# Reading a Basic Groove: One Binder Helix Against a YdhG-like Domain

The target is a YdhG-like domain-containing protein from the Terrabacteria group. The site poses a mixed chemical problem. Its floor is a strand surface with greasy and aromatic side chains (Trp43, Tyr45, Leu57, Phe61, Phe70), interrupted by the polar Asn66 and the acidic Glu68. Around it lie many basic residues, among them Arg15, Arg44, Arg54, Lys87, Arg121 and Arg122. A binder must cover the greasy floor while answering all that positive charge.

Target sequence: MFRYNADATAYIESRVSPQREICQALRELILGNFQHMVEEYKWRYPAYYYQRRRICLIGGFKHHANIELFYGAHLKDSKGQIAGLGKHTRHIKFTSLKEIDAPYLVDLVQQSITLSQTNPRR

The starting binder is a 67-residue helical miniprotein. Its helix 3 supplies most of the contacts, helix 1 reaches the target loop around Leu85, and helix 2 adds Leu30 against Trp43.

Starting binder: MPESIDERELRAAIARAYEELYRESGPPSLETVVARILREWGIDYDRDEEQVQKVYIAALDISDDKQ

The two are predicted to dock like this:
């Protein structure tokens, strides 16, 4: 059983399909692969913290879901899917479950955790 | 706001709001900056969910640089 935050659960369950299922899959990927990751509900979104440092958040919208990577501009992006103009935070968008590449996203989250330990963003 | 947000314009507006609020009252909270931008840009907190996320994300980035 994953360590779900109640407000994050309500947020995800209130999304329309397929964004609801995409957000659920992303949450399971993040919590299932990172034992010490903590799910919170911040700024109206499920947000993920490692050792009290923010790592990413997810959202589900009318036409896509996304993951916002707080270290996104500084990651080694093997597939070139990170987009956005942020100096730090950048994102990946999803329109279906099949677009979720688990090894790729786990690597990006792991890199984010590593960076957070030497460049904390609170 | 009927169309997608121009991220460059949004970030410039947020940076300006931070500087103005800082001069008036010292370091503003994230929520204060966000609320000001939502009002100035006519973004509805409840209806315009994706645009609200973009404002929060940009404000978080900029607040990190000003700390």
């Amino acid at each position: 059983m994953f360590r779900y935050n109640a407000d994050a659960t309500a947020y995800i369950e209130s999304r329309v399909s397929p964004q609801r299922e995409i957000c659920q899959a992303l949450r399971e990927l993040i919590l299932g692969n990172f034992q010490h990751m903590v799910e919170e509900y911040k700024w109206r979104y499920p947000a993920y913290y490692y050792q009290r440092r923010r790592i990413c958040l997810i959202g589900g919208f009318k036409h896509h879901a996304n993951i916002e990577l707080f270290y996104g501009a500084h990651l080694k992006d093997s597939k070139g899917q990170i987009a956005g103009l942020g100096k730090h935070t950048r994102h990946i968008k999803f329109t279906s479950l099949k677009e979720i590449d688990a090894p790729y996203l786990v690597d990006l989250v792991q890199q984010s955790i590593t960076l957070s330990q030497t460049n904390p963003r609170r | 706001m009927p169309e997608s947000i121009d991220e460059r314009e949004l970030r410039a507006a947020i940076a300006r709001a931070y500087e103005e609020l800082y001069r008036e009252s010292g370091p503003p909270s994230l929520e204060t900056v966000v609320a000001r931008i939502l009002r100035e840009w006519g973004i509805d907190y409840d209806r315009d969910e994706e645009q609200v996320q973009k404002v929060y994300i940009a404000a978080l980035d900029i607040s990190d640089d000003k700390q």

Every effect described here comes from a structure prediction model's scoring of the interface, and the structures too are computed, not measured. Each step alters the template, the best design so far, and a change is carried forward only if the prediction improves.

## The face of helix 3 over the strands

Step 1 is I57F, midway along helix 3. What I57F produces, where the target is concerned, is much weaker predicted binding. Ile57 of the binder sits against target Leu57, Glu68 and Thr89, and Phe57 touches the same three. The contact list therefore doesn't explain so large a drop; perhaps the bulkier, rigid ring fits poorly in the space that isoleucine fills. The template keeps Ile57.

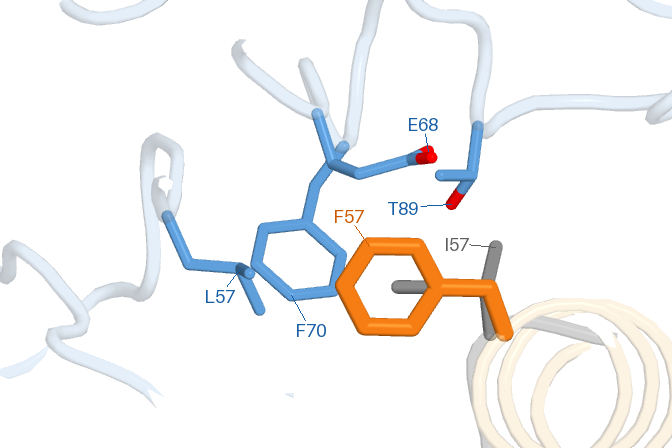
I57F, with the old side chain in gray, the new one in orange and target residues Leu57, Glu68, Phe70 and Thr89 in blue. Dashes in these pictures mark polar contacts in a single prediction; only those that persist from model to model count as bonds in the text.

Step 2 pairs Y45E, in the loop before helix 3, with D65R, near that helix's end. Here is my read on Y45E + D65R: probably a loss in affinity. Binder Tyr45 packs against target Arg44 and makes a backbone hydrogen bond to it; Glu45 has a salt bridge there instead. Asp65 pairs with target Lys87 and hydrogen-bonds to His88, whereas Arg65 sets like charge beside Lys87. That repulsion probably hurts, but the pair cannot be separated. Asp64 also loses its contacts with target Arg121. The template stands.

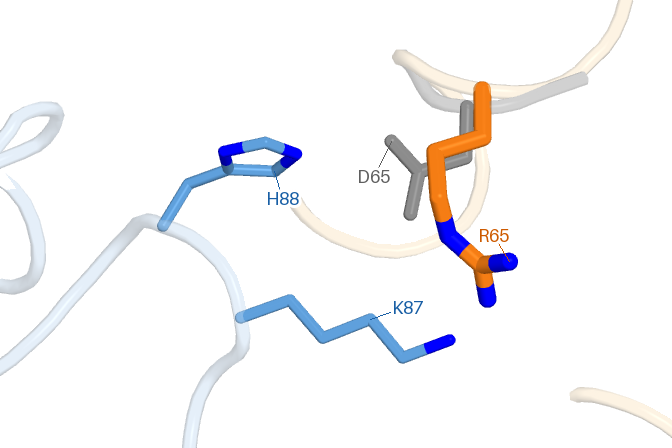
D65R beside target residues Lys87 and His88.

Step 3 is Q53H, on helix 3. If we introduce Q53H, what we should see is tighter binding, by prediction. Gln53 lies against target Tyr45 and Phe61 and hydrogen-bonds to Asn66. His53 keeps all of that and adds both packing and a hydrogen bond to Glu68. An aromatic ring that can also hydrogen-bond plausibly suits this half-greasy, half-polar patch. A few neighboring contacts disappear, including Ile57 with target Leu57. His53 joins the template.

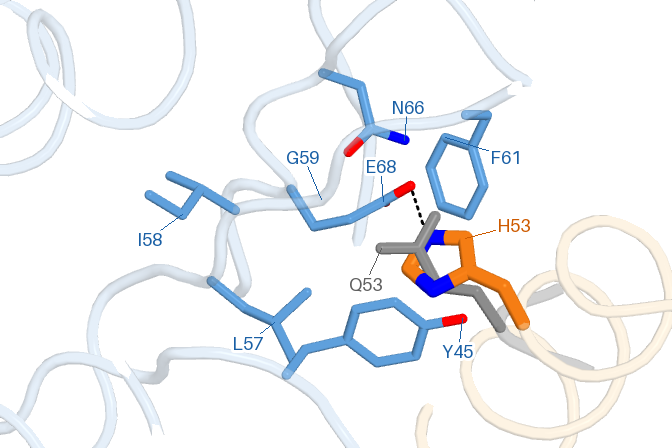
Q53H among target residues Tyr45, Leu57, Ile58, Gly59, Phe61, Asn66 and Glu68.

Step 4 is V52I, one residue earlier. What V52I produces, where the target is concerned, is much weaker predicted binding. Val52 only grazes target Arg44, and Ile52 does the same, while binder Ile57 even regains its contact with target Leu57. Nothing in the contacts accounts for the size of the loss. Val52 stays in the template.

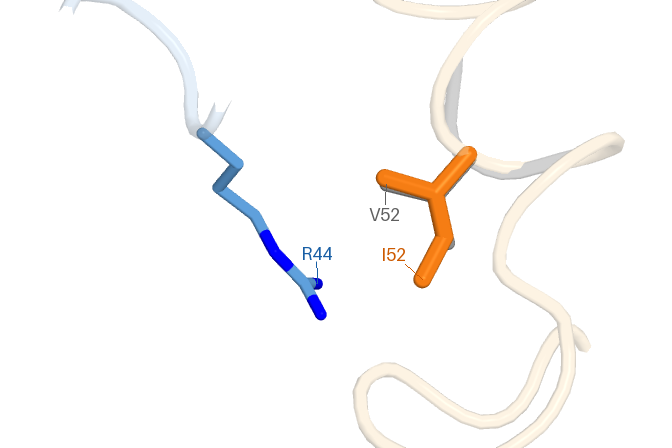
V52I near target residue Arg44.

## The loop before helix 3 and the helix's first turn

Step 5 is D46I, in the loop. Here is my read on D46I: probably no real difference. Asp46 makes only marginal contact with target Arg44, and Ile46 makes no steady contact at all. With so little interaction to lose, a near-neutral prediction is reasonable. The template is unchanged.

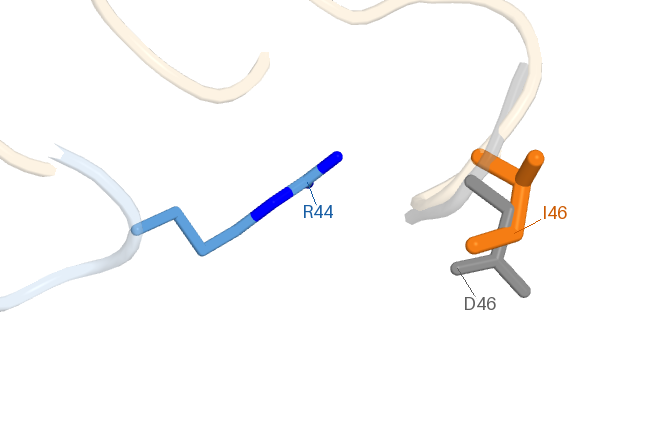
D46I near target residue Arg44.

Step 6 combines L38F, on helix 2, with Y45E, now tried beside His53. If we introduce L38F + Y45E, what we should see is looser binding, by prediction. Residue 38 has no steady target contact before or after. At position 45, the backbone hydrogen bond to target Arg44 survives and Glu45 gains a salt bridge, but tyrosine's packing goes. Asp64 again loses target Arg121. Losing the broad aromatic surface may outweigh the new charge pair, though L38F could contribute. The template keeps Leu38 and Tyr45.

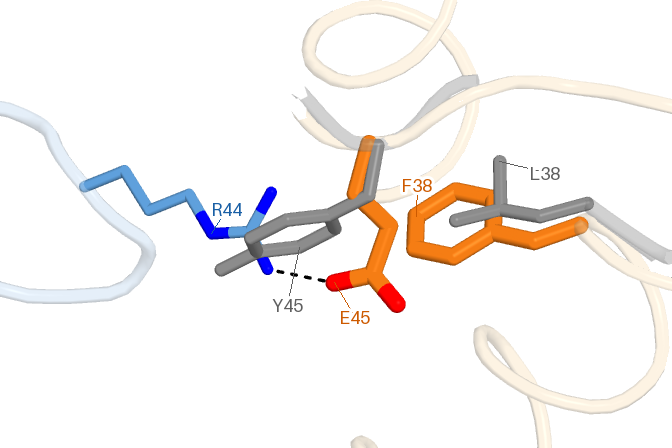
Y45E and L38F, with target residue Arg44.

Step 7 is E49W, in the first turn of helix 3. What E49W produces, where the target is concerned, is weaker predicted binding. Glu49 forms a salt bridge with target Arg15 and a backbone hydrogen bond to target Tyr45. Trp49 keeps the backbone bond and spreads over target Tyr11, Arg44 and Tyr45, but gives up the salt bridge; His53 also loses its hydrogen bond to Asn66. The likeliest cost is the missing negative charge. Glu49 remains in the template.

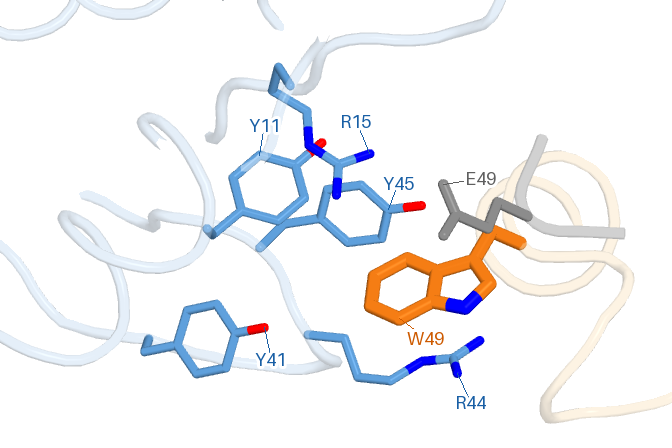
E49W among target residues Tyr11, Arg15, Tyr41, Arg44 and Tyr45.

## The Gly86–Thr89 loop and the acidic side of helix 3

Step 8 joins R11Q, on helix 1, to D61H, on helix 3. Here is my read on R11Q + D61H: probably a large loss in affinity. Arg11 only skims target Leu85, Gly86 and Lys87. Asp61 does far more: its side chain hydrogen-bonds to the backbone of target Lys87, His88 and Thr89 and to the Thr89 side chain, and it forms a salt bridge with Arg121. The model places neither new side chain reliably. Losing Asp61's charge and hydrogen bonds is a likely cause, though the two changes came together. Neither is kept.

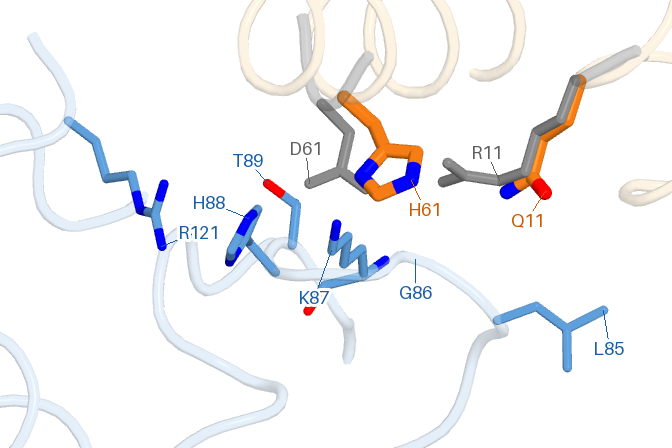
D61H and R11Q, with target residues Leu85, Gly86, Lys87, His88, Thr89 and Arg121.

Step 9 is E50K, on helix 3. If we introduce E50K, what we should see is much looser binding, by prediction. In this template Glu50 rests against target Phe61. Lys50 does too, and even gains a hydrogen bond to His64, so the local contacts look no poorer. The reversed charge is the plausible culprit, since a positive side chain suits a basic surface badly. Glu50 stays.

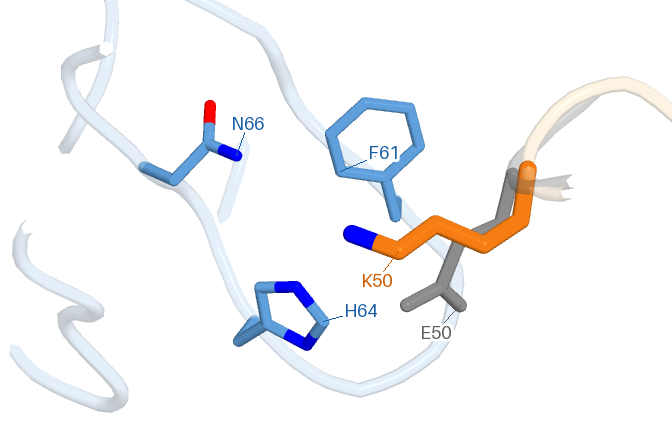
E50K with target residues Phe61, His64 and Asn66.

## Around Leu57 and Phe61 of the target

Step 10 pairs I57M with S63I, both on helix 3. What I57M + S63I produces, where the target is concerned, is tighter predicted binding. Ile57 packs against target Glu68 and Thr89; Met57 keeps Glu68, gives up Thr89 and reaches Leu57. Residue 63 has no steady target contact either way. Methionine's flexible chain may adapt to this spot more easily than a rigid ring, but the gain belongs to the pair. Both changes enter the template.

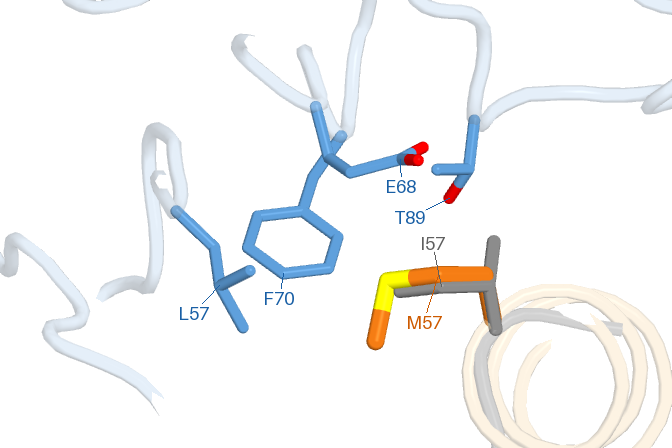
I57M with target residues Leu57, Glu68, Phe70 and Thr89.

Step 11 is E50M. Here is my read on E50M: probably a loss in affinity. Glu50 packs against target Phe61; Met50 covers both Phe61 and His64. Meanwhile Met57 lets go of target Leu57. More greasy contact at position 50 does not compensate, which suggests that the negative charge itself matters there. The template keeps Glu50.

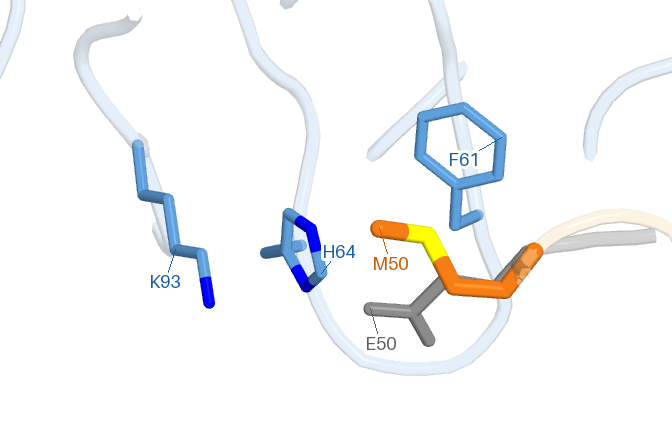
E50M with target residues Phe61, His64 and Lys93.

Step 12 is H53V. If we introduce H53V, what we should see is much looser binding, by prediction. His53 touches target Tyr45, Phe61 and Glu68 and hydrogen-bonds to Asn66 and Glu68. Val53 retains only the packing on Tyr45 and Phe61. Met57 picks up Phe70 and Thr89 but drops Leu57. A small, nonpolar side chain cannot satisfy the polar half of this patch, a likely reason for the drop. His53 stays.

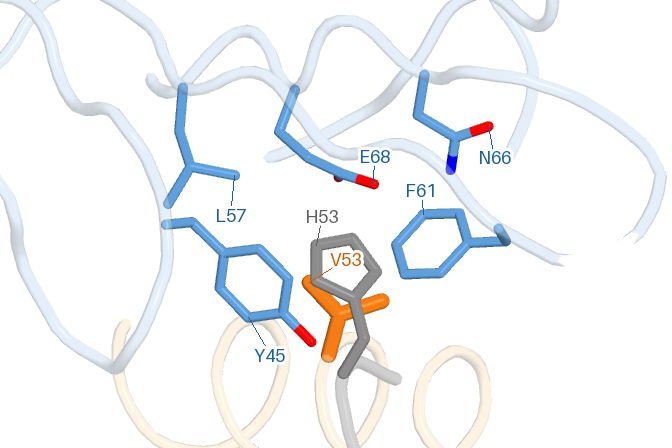
H53V among target residues Tyr45, Leu57, Phe61, Asn66 and Glu68.

## Helix 1 and the charged edge

Step 13 is I14V, on helix 1. What I14V produces, where the target is concerned, is tighter predicted binding. Neither Ile14 nor Val14 has a steady target contact, so any effect must be indirect. Elsewhere on helix 1, Glu7 gains packing on target Gly84, and Arg11 on Leu85 and Gly86, while Met57 loses Leu57. Trimming one carbon may let helix 1 settle slightly differently. Val14 joins the template.

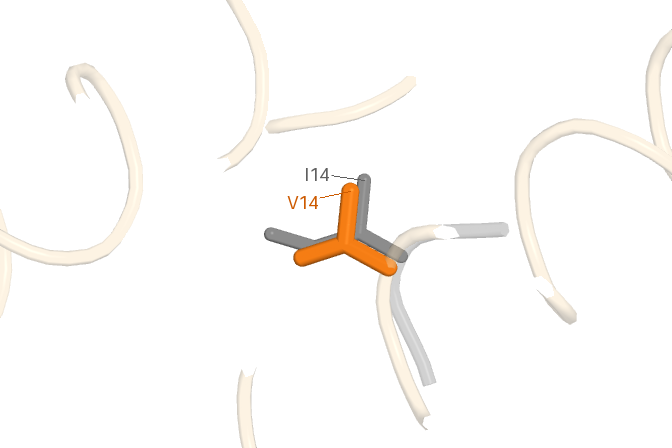
I14V, which has no target residue close enough to be drawn.

Step 14 is E50R. Here is my read on E50R: probably a large loss in affinity. Glu50 packs against target Phe61 and hydrogen-bonds to His64. Arg50 packs against both residues but brings its positive charge close to target Lys93. Repulsion is the natural inference. The template keeps Glu50.

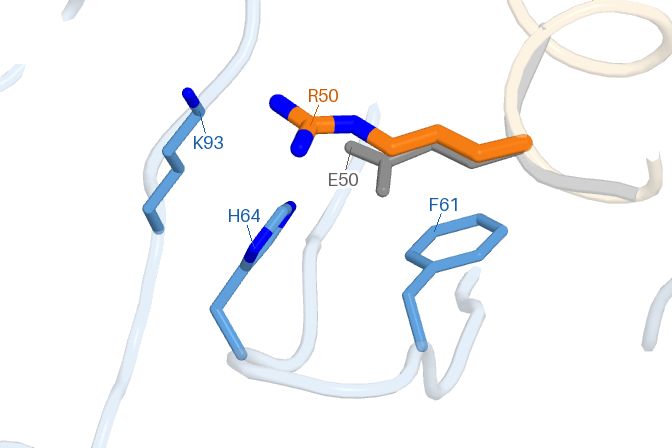
E50R with target residues Phe61, His64 and Lys93.

Step 15 combines E50K with D61N. If we introduce E50K + D61N, what we should see is much looser binding, by prediction. Lys50 touches His64 but leaves Phe61. Asn61 retains hydrogen bonds to the backbone of target His88 and Thr89, yet loses those to the Lys87 backbone and the Thr89 side chain. Both changes remove negative charge facing a basic target, a probable cost that cannot be divided between them. The template is unchanged.

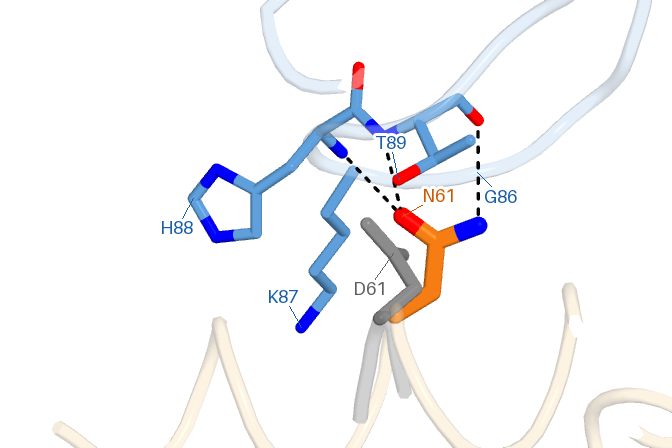
D61N with target residues Gly86, Lys87, His88 and Thr89.

## The loop again, and helix 2 at Trp43

Step 16 is D46S. What D46S produces, where the target is concerned, is essentially unaltered predicted binding. Ser46, like Asp46, scarcely meets target Arg44, though nearby Glu49 gains a salt bridge with that arginine. A position with so little contact plausibly has little influence. The template keeps Asp46.

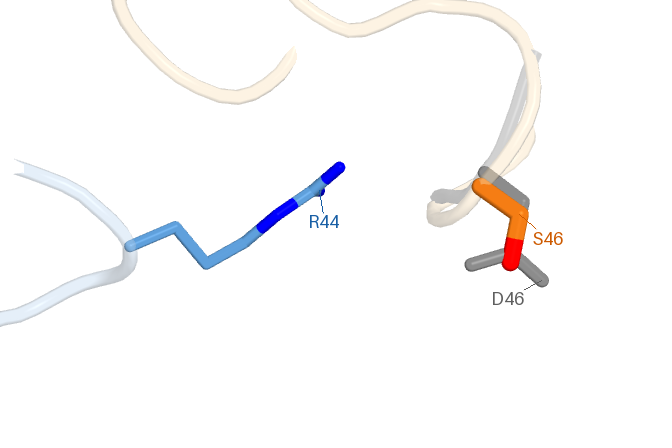
D46S near target residue Arg44.

Step 17 is L30F, on helix 2. Here is my read on L30F: probably a loss in affinity. Leu30 and Phe30 both pack against target Trp43, and Tyr56 even gains contact with Arg44. The listed contacts don't explain the loss; the larger ring may simply fit less well. Leu30 stays.

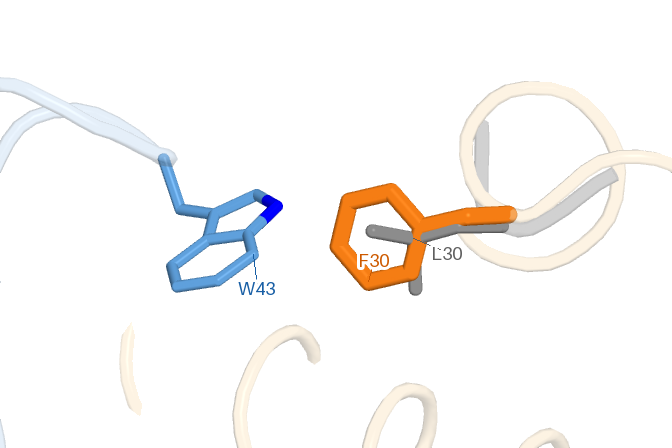
L30F with target residue Trp43.

## The finished interface

The best design is the template from step 13, carrying I14V, Q53H, I57M and S63I. It is predicted to bind far better than the starting binder, through a confidently modelled interface.

Final binder: MPESIDERELRAAVARAYEELYRESGPPSLETVVARILREWGIDYDRDEEQVHKVYMAALDIIDDKQ

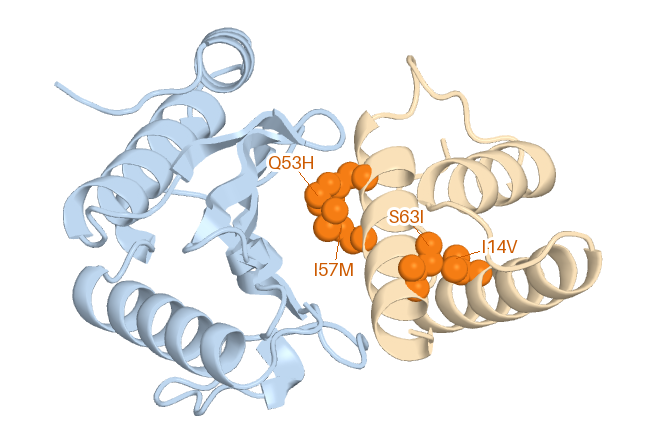
The whole final complex, with the target in pale blue, the binder in pale orange and the side chains that differ from the start as orange spheres.

## What this target wants from a binder

The predictions favor a helix that is greasy or aromatic where it crosses the strands and acidic where it meets the basic rim. Position 53 wants a ring that also hydrogen-bonds: histidine beats glutamine, and valine fares badly. Position 57 seems to prefer flexible methionine to phenylalanine, although methionine arrived with S63I. Leucine at 30 does better than phenylalanine against Trp43.

Position 50 gives the clearest lesson on charge. Glutamate outperforms lysine, arginine and methionine, so added greasy contact is no substitute for an acid. Glu49, facing Arg15, is likewise favored over tryptophan. Asp61 appears important for the Lys87–Thr89 loop, and Asp65 and Tyr45 seem worth keeping, but all three were changed only in company. Asp64, never changed, is modelled bridging Arg54 and Arg122.

Avoid positive charge at position 50, and probably at 65. Position 46 tolerates substitution. Positions 52 and 14 add a caution: small changes with little or no direct contact can still shift the prediction, for reasons the contacts don't settle.